Interviewer: Which surface of this bacterial aldoketomutase does the nanobody cover? Here are the sequences.

Target: MRIAHTMLRVKSMDESLDFYTNKLGLELRSHKELPGAEADLAFIRDPKSGHEIELTYNHDGRDYDLGDAFGHIAFYVESVDETFEEWRAKGVSFSLEPKTMKNGTRIAFAVDPTGYKIELIEAPEQA

Starting nanobody: QVQLQESGGGLVQPGGSLRLSCAASGSPVSDMIVGWYRQDPGKGRELVALIMRGGVTAYAGSVKGRFTISRDNAKNTVYLEMSSLKPEDTAVYYCNALRRTSSGSYDEFWGQGTQVTVSS

Structure prediction before any mutation:
């Protein structure tokens, strides 16, 4: 058994494709319409792990209530401070600028175009 | 009715460059999501590059950094600029366009394909 993907409903496919592929550097694997569902799918792949994010755009323009139960998706990065400056220069919004936690871990939180939280964790050997 | 015509394929040496064109009629390319796909003999078509109606582009990992998709609205044409070509890029390349229907799904259109062959 292995995880196939994590699905995110997105309010704009254009903005989410730009965020995950051009700003974050993940790769496009496929884009397709769901037959009968009035939605687009894009599958975005992390080249290092092979894990995929499914982006689902519903054509009806609905809003999403993200609630408080889902937390975030996290990425290991070599340097949180360097990644923060790079992504900020690309127009990525952050809800938490680089901070060192009590246990010594360096983190930051970006926000994707739909409002999903993206955690950066400094871990050079795992990045 | 939307029609797509690819051109620009051919034989090229490894490391070479080609520019593919997809000329559209029946709808502005700016109203459609346009992609380039490629197909090896005996396999399915794989997505290579995509350009969204708003102009956002995205690429498959195998071509990222070497290929560039773009569009010229005045010529109603989408391009694929291919550089640093490798033998594994050898395939028939197809233009694909998705136009949204009033029901919120897409009509899908394909061109006839253009052959790219990369060999020494």
């Amino acid at each position: 058994m292995r995880i196939a993907h994590t699905m995110l409903r997105v309010k704009s496919m254009d903005e989410s494709l730009d965020f995950y592929t051009n700003k974050l550097g993940l790769e496009l694997r496929s884009h397709k319409e769901l037959p009968g569902a009035e939605a687009d799918l894009a599958f975005i792949r992390d080249p290092k792990s092979g894990h995929e994010i499914e982006l689902t755009y519903n054509h009806d323009g609905r809003d999403y209530d993200l609630g408080d139960a889902f937390g975030h998706i996290a990425f290991y990065v070599e340097s949180v401070d360097e990644t923060f400056e790079e992504w900020r220069a690309k127009g990525v919004s952050f809800s938490l600028e680089p901070k060192t936690m009590k246990n010594g871990t360096r983190i930051a939180f970006a926000v994707d175009p739909t409002g999903y939280k993206i955690e950066l964790i400094e871990a050079p050997e795992q990045a | 009715q939307v029609q797509l015509q690819e051109s620009g394929g051919g034989l090229v040496q490894p490391g070479g460059s080609l520019r593919l064109s997809c000329a559209a009629s029946g709808s502005p390319v700016s109203d459609m999501i346009v992609g380039w796909y490629r197909q090896d003999p005996g396999k399915g078509r794989e997505l290579v590059a995509l350009i969204m109606r708003g102009g956002v582009t995205a690429y498959a990992g195998s071509v990222k950094g070497r290929f560039t998709i773009s569009r010229d609205n005045a010529k109603n044409t989408v391009y694929l600029e291919m550089s640093s070509l490798k033998p594994e890029d050898t395939a028939v390349y197809y233009c694909n366009a998705l136009r949204r229907t009033s029901s919120g799904s897409y009509d899908e259109f394909w061109g006839q394909g253009t052959q790219v062959t990369v060999s020494s």

Designer: It covers a helix carrying target D14, L17, D18 and N22, the strand from E27 to E33, and nearby D40 and H59. CDR2 lies along the helix and the start of the strand, while CDR3 reaches toward E33. All structures and binding outcomes here are computed predictions, with no assay behind them. Numbering is sequential along each chain, without an antibody scheme.

Interviewer: Each candidate is compared with the reference, the best design so far. How does V56E in CDR2 fare?

Designer: It ranks far worse. The binder's valine packs against target D14 and D18, and with glutamate the model finds no reliable binding arrangement. Repulsion from those aspartates is a plausible contributor.

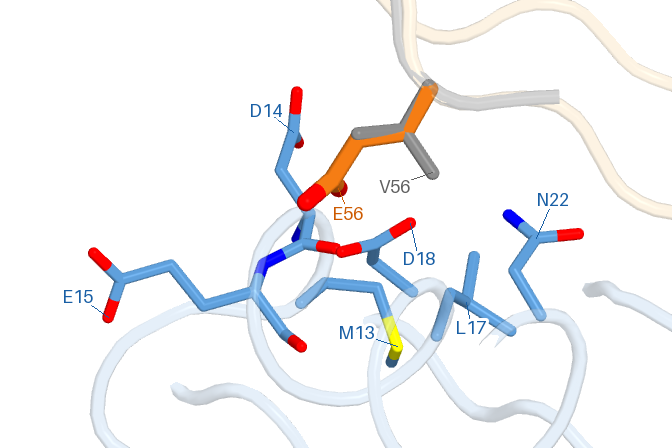
V56E overlaid on the earlier pose near target D14 and D18, with the old side chain gray, the new orange and target residues blue. In every panel, a dashed line is a polar contact in that particular model; the text goes by what most predictions agree on, which may be fewer bonds.

Interviewer: And the uncharged V56N?

Designer: That is predicted to be severely damaging too, again leaving the placement uncertain. Charge alone therefore cannot explain both results. I infer that the spot against target D14 and D18 suits valine's compact, nonpolar shape, despite the acidic surroundings.

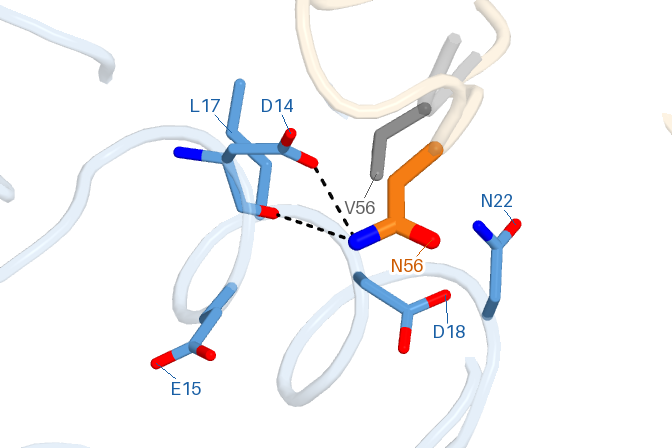
V56N beside target D14, L17 and D18.

Interviewer: What about Y59W, further along CDR2?

Designer: The candidate ranks far worse. Tryptophan keeps tyrosine's backbone hydrogen bond with target L28, but the binder's framework K64 trades a hydrogen bond to the backbone of target T21 for one to G25. The larger ring may disturb the local fit, though so small a rearrangement hardly explains the size of the drop.

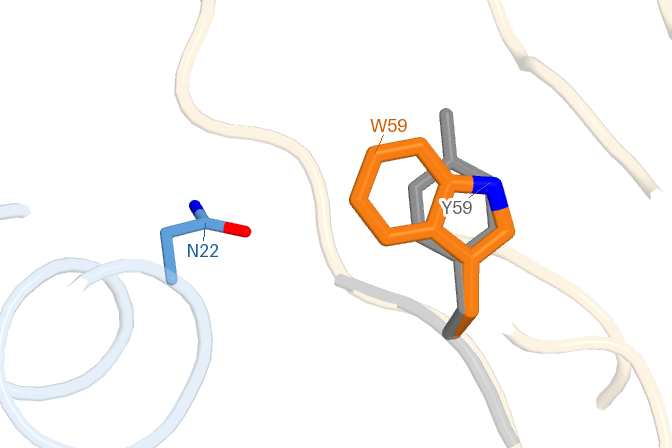
Y59W with target N22.

Interviewer: Suppose V56L and Y59R are combined with L98P in CDR3.

Designer: Together they are predicted to be very damaging. In the reference, binder V56 sits on the helix, Y59 bonds to the strand and L98 grazes target H31. The candidate has no dependable pose to compare. Leucine adds bulk, arginine adds charge and proline restricts the backbone, but their effects cannot be separated.

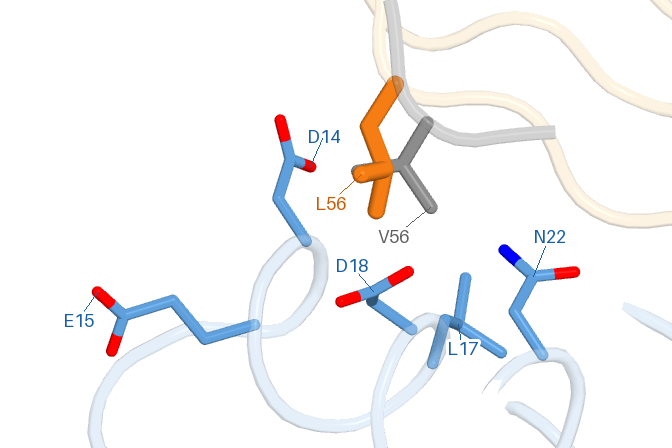
V56L near target D14, L17 and D18.

Interviewer: How does Y106N in CDR3 do?

Designer: It ranks better and becomes the reference. The binder's tyrosine packs against target E33, D40 and H59 and hydrogen-bonds to D40. Asparagine keeps only the packing and backbone hydrogen bond with E33. Binder S105 loses its hydrogen bond to E33, while binder R100 gains a salt bridge with D40. Removing the ring may give that arginine access to the acid.

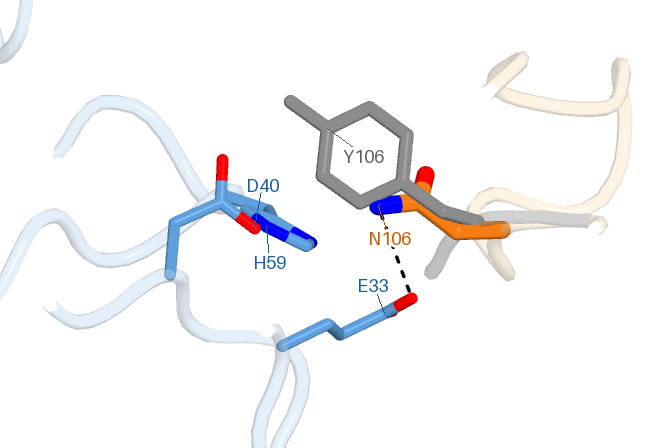
Y106N among target E33, D40 and H59.

Interviewer: With Y106N carried forward, what does Y59P do?

Designer: It ranks worse. Proline has no backbone amide hydrogen to donate, and the hydrogen bonding with target L28 gives way to a faint contact. Binder K64 also leaves the backbones of target T21 and L26 for G25. Both this and the tryptophan displace K64, so tyrosine may help position this whole edge.

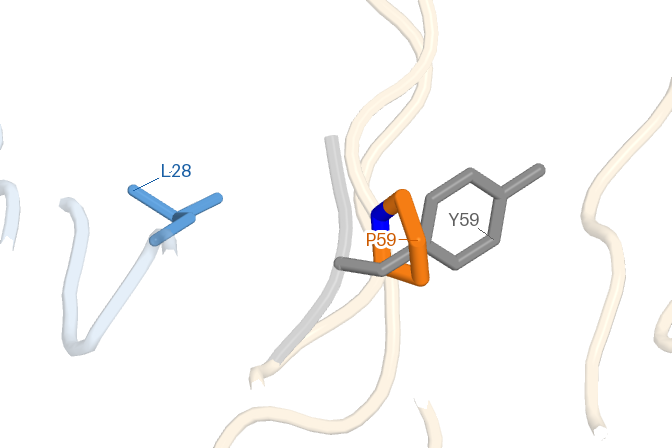
Y59P next to target L28.

Interviewer: What happens with L50R and Y59S in CDR2, plus R100A in CDR3?

Designer: That candidate ranks far worse, and its docking is unresolved. In the reference, binder L50 packs on target L28 and H31, Y59 bonds to L28, and R100 engages D40 and H59. The mutations put charge into a packing site, remove a ring and eliminate a salt-bridging group. Any of these could be responsible.

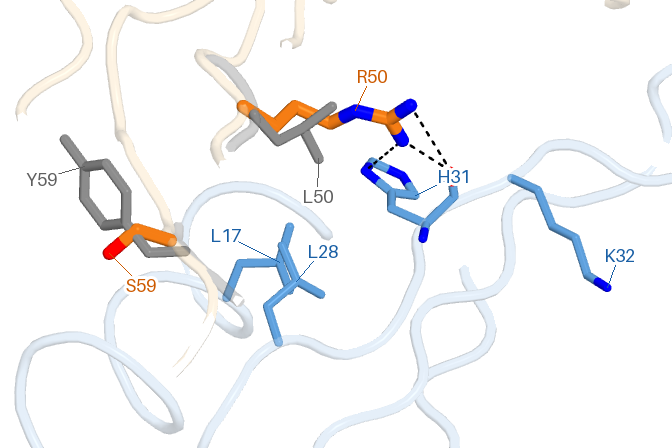
L50R and Y59S near target L17, L28, H31 and K32.

Interviewer: And I33H in CDR1?

Designer: It is predicted to be tolerated, ranking about level. Histidine packs on target H31 just as isoleucine does, so that contact apparently accepts a polar ring. The reference keeps isoleucine.

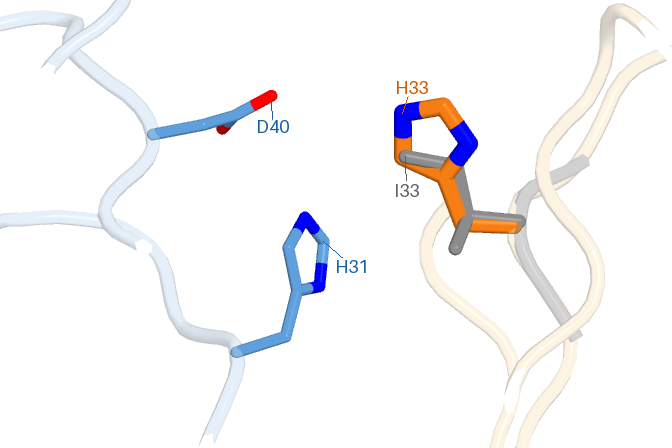
I33H with target H31 and D40.

Interviewer: How about M52I and V56L in CDR2 with S105F in CDR3?

Designer: The predicted damage is large. Binder M52 and V56 normally cover the helix, from target M13 to D18, while S105 just brushes E33. No convincing complex emerges for the candidate. Keeping both CDR2 residues hydrophobic is not enough here, although the phenylalanine could also be at fault.

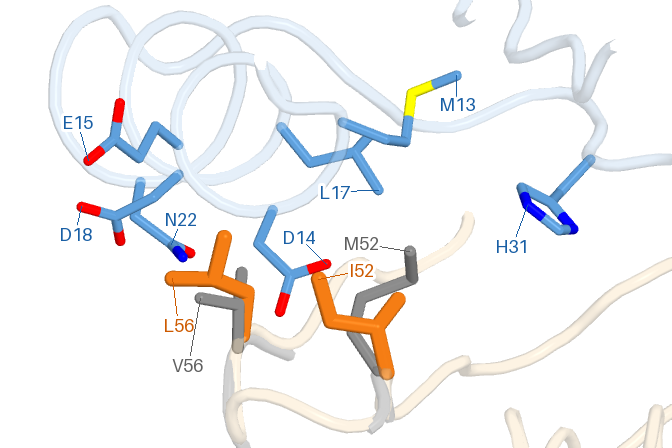
M52I and V56L overlaid on the earlier pose near target M13, D14, L17 and D18.

Interviewer: What does L98H do?

Designer: The ranking is essentially unchanged, so the reference stays. The binder's leucine hardly reaches target H31, whereas histidine packs on E33. Meanwhile binder R100 loses its salt bridge with target D40, and the gain and loss may cancel.

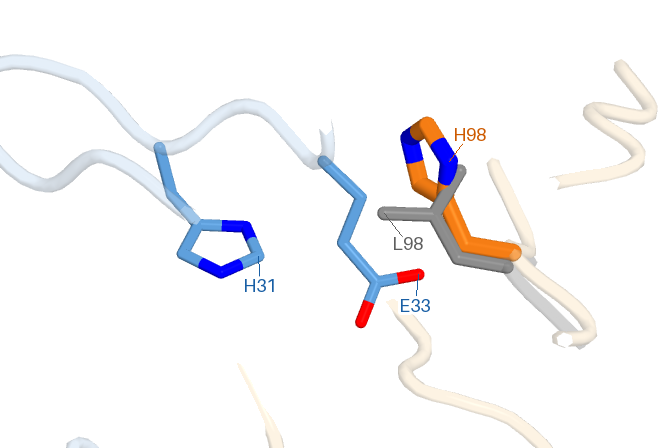
L98H beside target H31 and E33.

Interviewer: Back in CDR1, what about I33V?

Designer: This one is predicted to be advantageous and is carried forward. Valine still packs on target H31, and binder S105 now packs on target P35. A smaller side chain may let CDR3 settle differently, but the contact at the mutated position does not explain the gain.

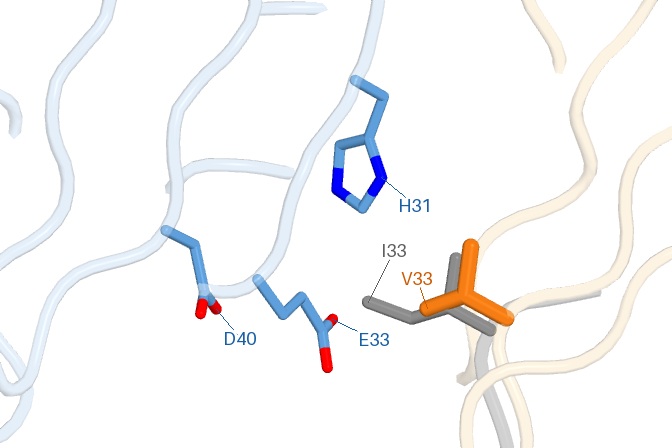
I33V near target H31, E33 and D40.

Interviewer: On that new reference, how does S105R rank?

Designer: About the same, and it is not adopted. The serine's packing on target P35 gives way to glancing contacts with E33, E38 and H59. Binder G104 and N106 gain hydrogen bonds to target H59 and D40, respectively. However, target E33 loses the salt bridges from binder R53 and R100 and the packing from L98, which this reference has. The loop seems to exchange contacts without net benefit.

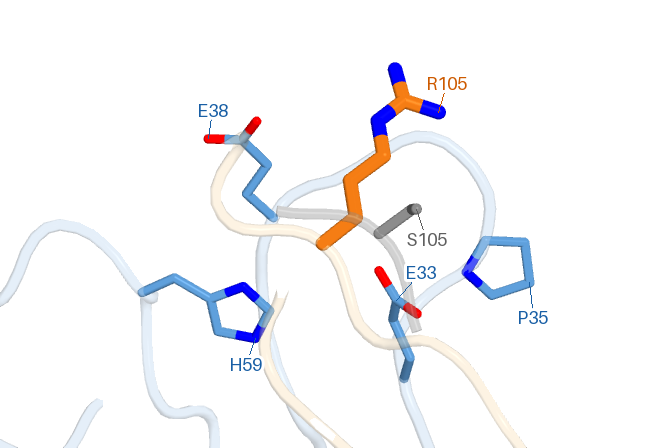
S105R among target E33, P35, E38 and H59.

Interviewer: And S105R together with G54A and T57P in CDR2?

Designer: That combination ranks worse. Binder positions 54 and 57 keep their backbone hydrogen bonds to target D14 and N22, and alanine adds packing on D14. Arginine gives up serine's contact with P35 and finds no stable partner. Since S105R alone is neutral, I suspect the tighter backbone constraints in CDR2, though the contacts do not show a clear cause.

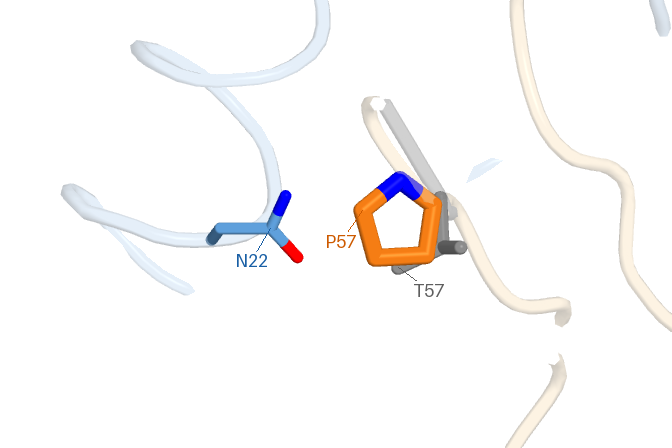
T57P beside target N22.

Interviewer: What of V33T, G55S and L98I, spread over all three CDRs?

Designer: They are predicted to be damaging as a set. Threonine leaves target H31 to pack on and hydrogen-bond with E33. Binder position 55 still only skims target D14, and position 98 still packs on E33. Binder G104 and N106 gain hydrogen bonds to target H59 and D40, but S105 loses P35. Losing the H31 contact may matter, since isoleucine, histidine and valine all keep it, but V33T is not isolated.

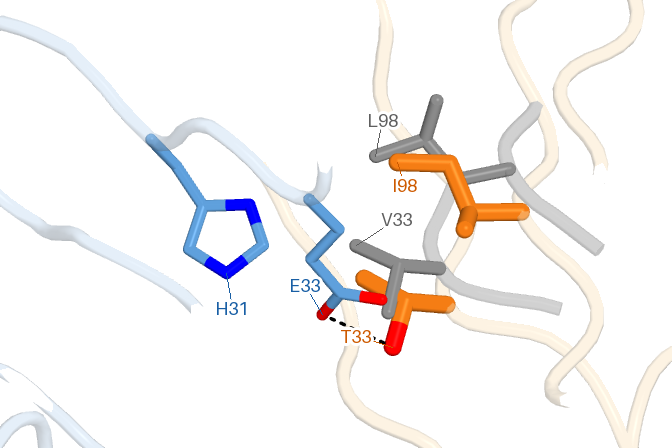
V33T and L98I near target H31 and E33.

Interviewer: How do M52L, L98Q and S105R fare together?

Designer: The candidate ranks better and becomes the reference. Binder L52 keeps methionine's packing on target M13, D14 and L17 but loses H31. Glutamine retains the packing on E33 and adds hydrogen bonds, which leucine's side chain cannot make, to H31 and the E33 backbone. Binder R105 only brushes target P35 and A37, while N106 now bonds to the backbones of L34 and P35 and packs on A37. Target E33 loses its hydrogen bond from N106 and salt bridge from R100. Glutamine's polar tip is an appealing explanation, but no mutation can be credited individually.

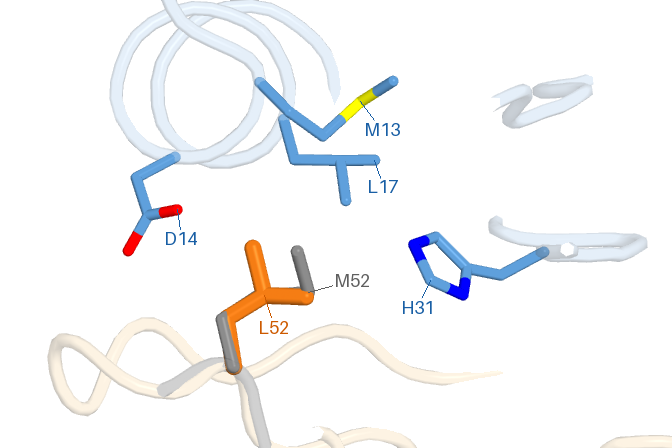
M52L against target M13, D14, L17 and H31.

Interviewer: From there, what does Q98Y do?

Designer: It is predicted to be tolerated, with no real change, so glutamine stays. Tyrosine replaces the hydrogen bonds with packing along target H31, K32 and E33. Binder V33, L47 and A58 gain packing on target E33, H31 and L17, respectively, while binder E108 loses its salt bridge with K32. Broader packing apparently offsets the lost polar contacts.

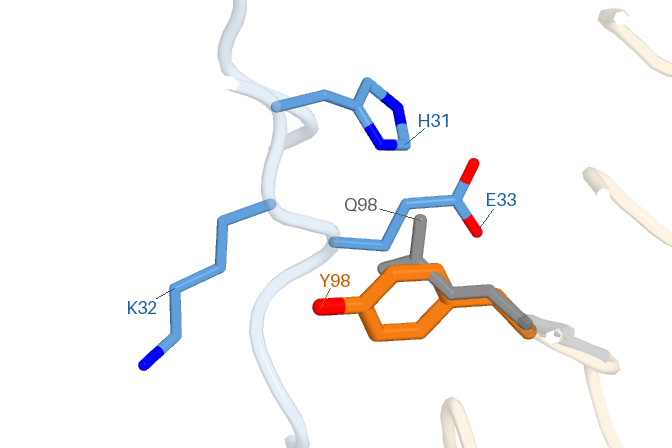
Q98Y along target H31, K32 and E33.

Interviewer: Which design comes out best overall?

Designer: The one carrying I33V, M52L, L98Q, S105R and Y106N. It ranks far better than the start, and its interface is predicted with confidence.

Its sequence is: QVQLQESGGGLVQPGGSLRLSCAASGSPVSDMVVGWYRQDPGKGRELVALILRGGVTAYAGSVKGRFTISRDNAKNTVYLEMSSLKPEDTAVYYCNAQRRTSSGRNDEFWGQGTQVTVSS

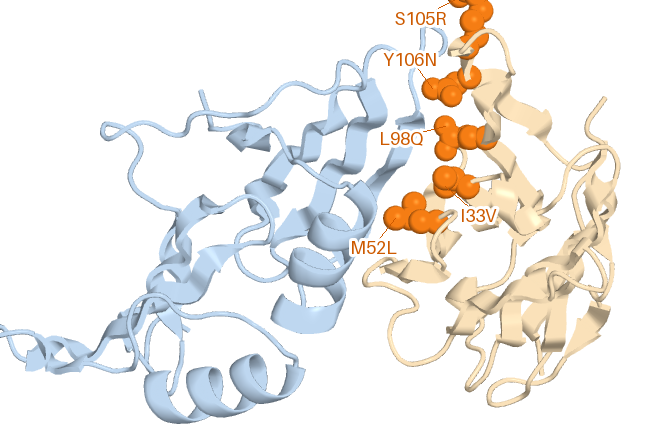
The final complex, with the target pale blue, the binder pale orange and side chains that differ from the start as orange spheres.

Interviewer: So what does this target want from a binder?

Designer: The predictions favor nonpolar side chains over the helix and adjoining strand: binder L52 and V56 on the helix, and L47, L50 and A58 around target L28. Backbone hydrogen bonds from binder G54, T57 and Y59 secure that region, along with K64 reaching the target backbone. Against target H31, they favor a small valine at binder position 33.

Around target K32, E33 and the following loop, they favor mostly polar partners: asparagine over tyrosine at binder position 106, glutamine or tyrosine at 98, and salt bridges from R53 to target E33 and E108 to target K32. Binder R100 holds target H59, while 105 accepts serine or arginine.

They argue against glutamate or asparagine at binder position 56, tryptophan or proline at 59, and adding an acid beside the helix's aspartates. Every candidate altering V56 or Y59 ranks worse, so those are the residues to preserve first.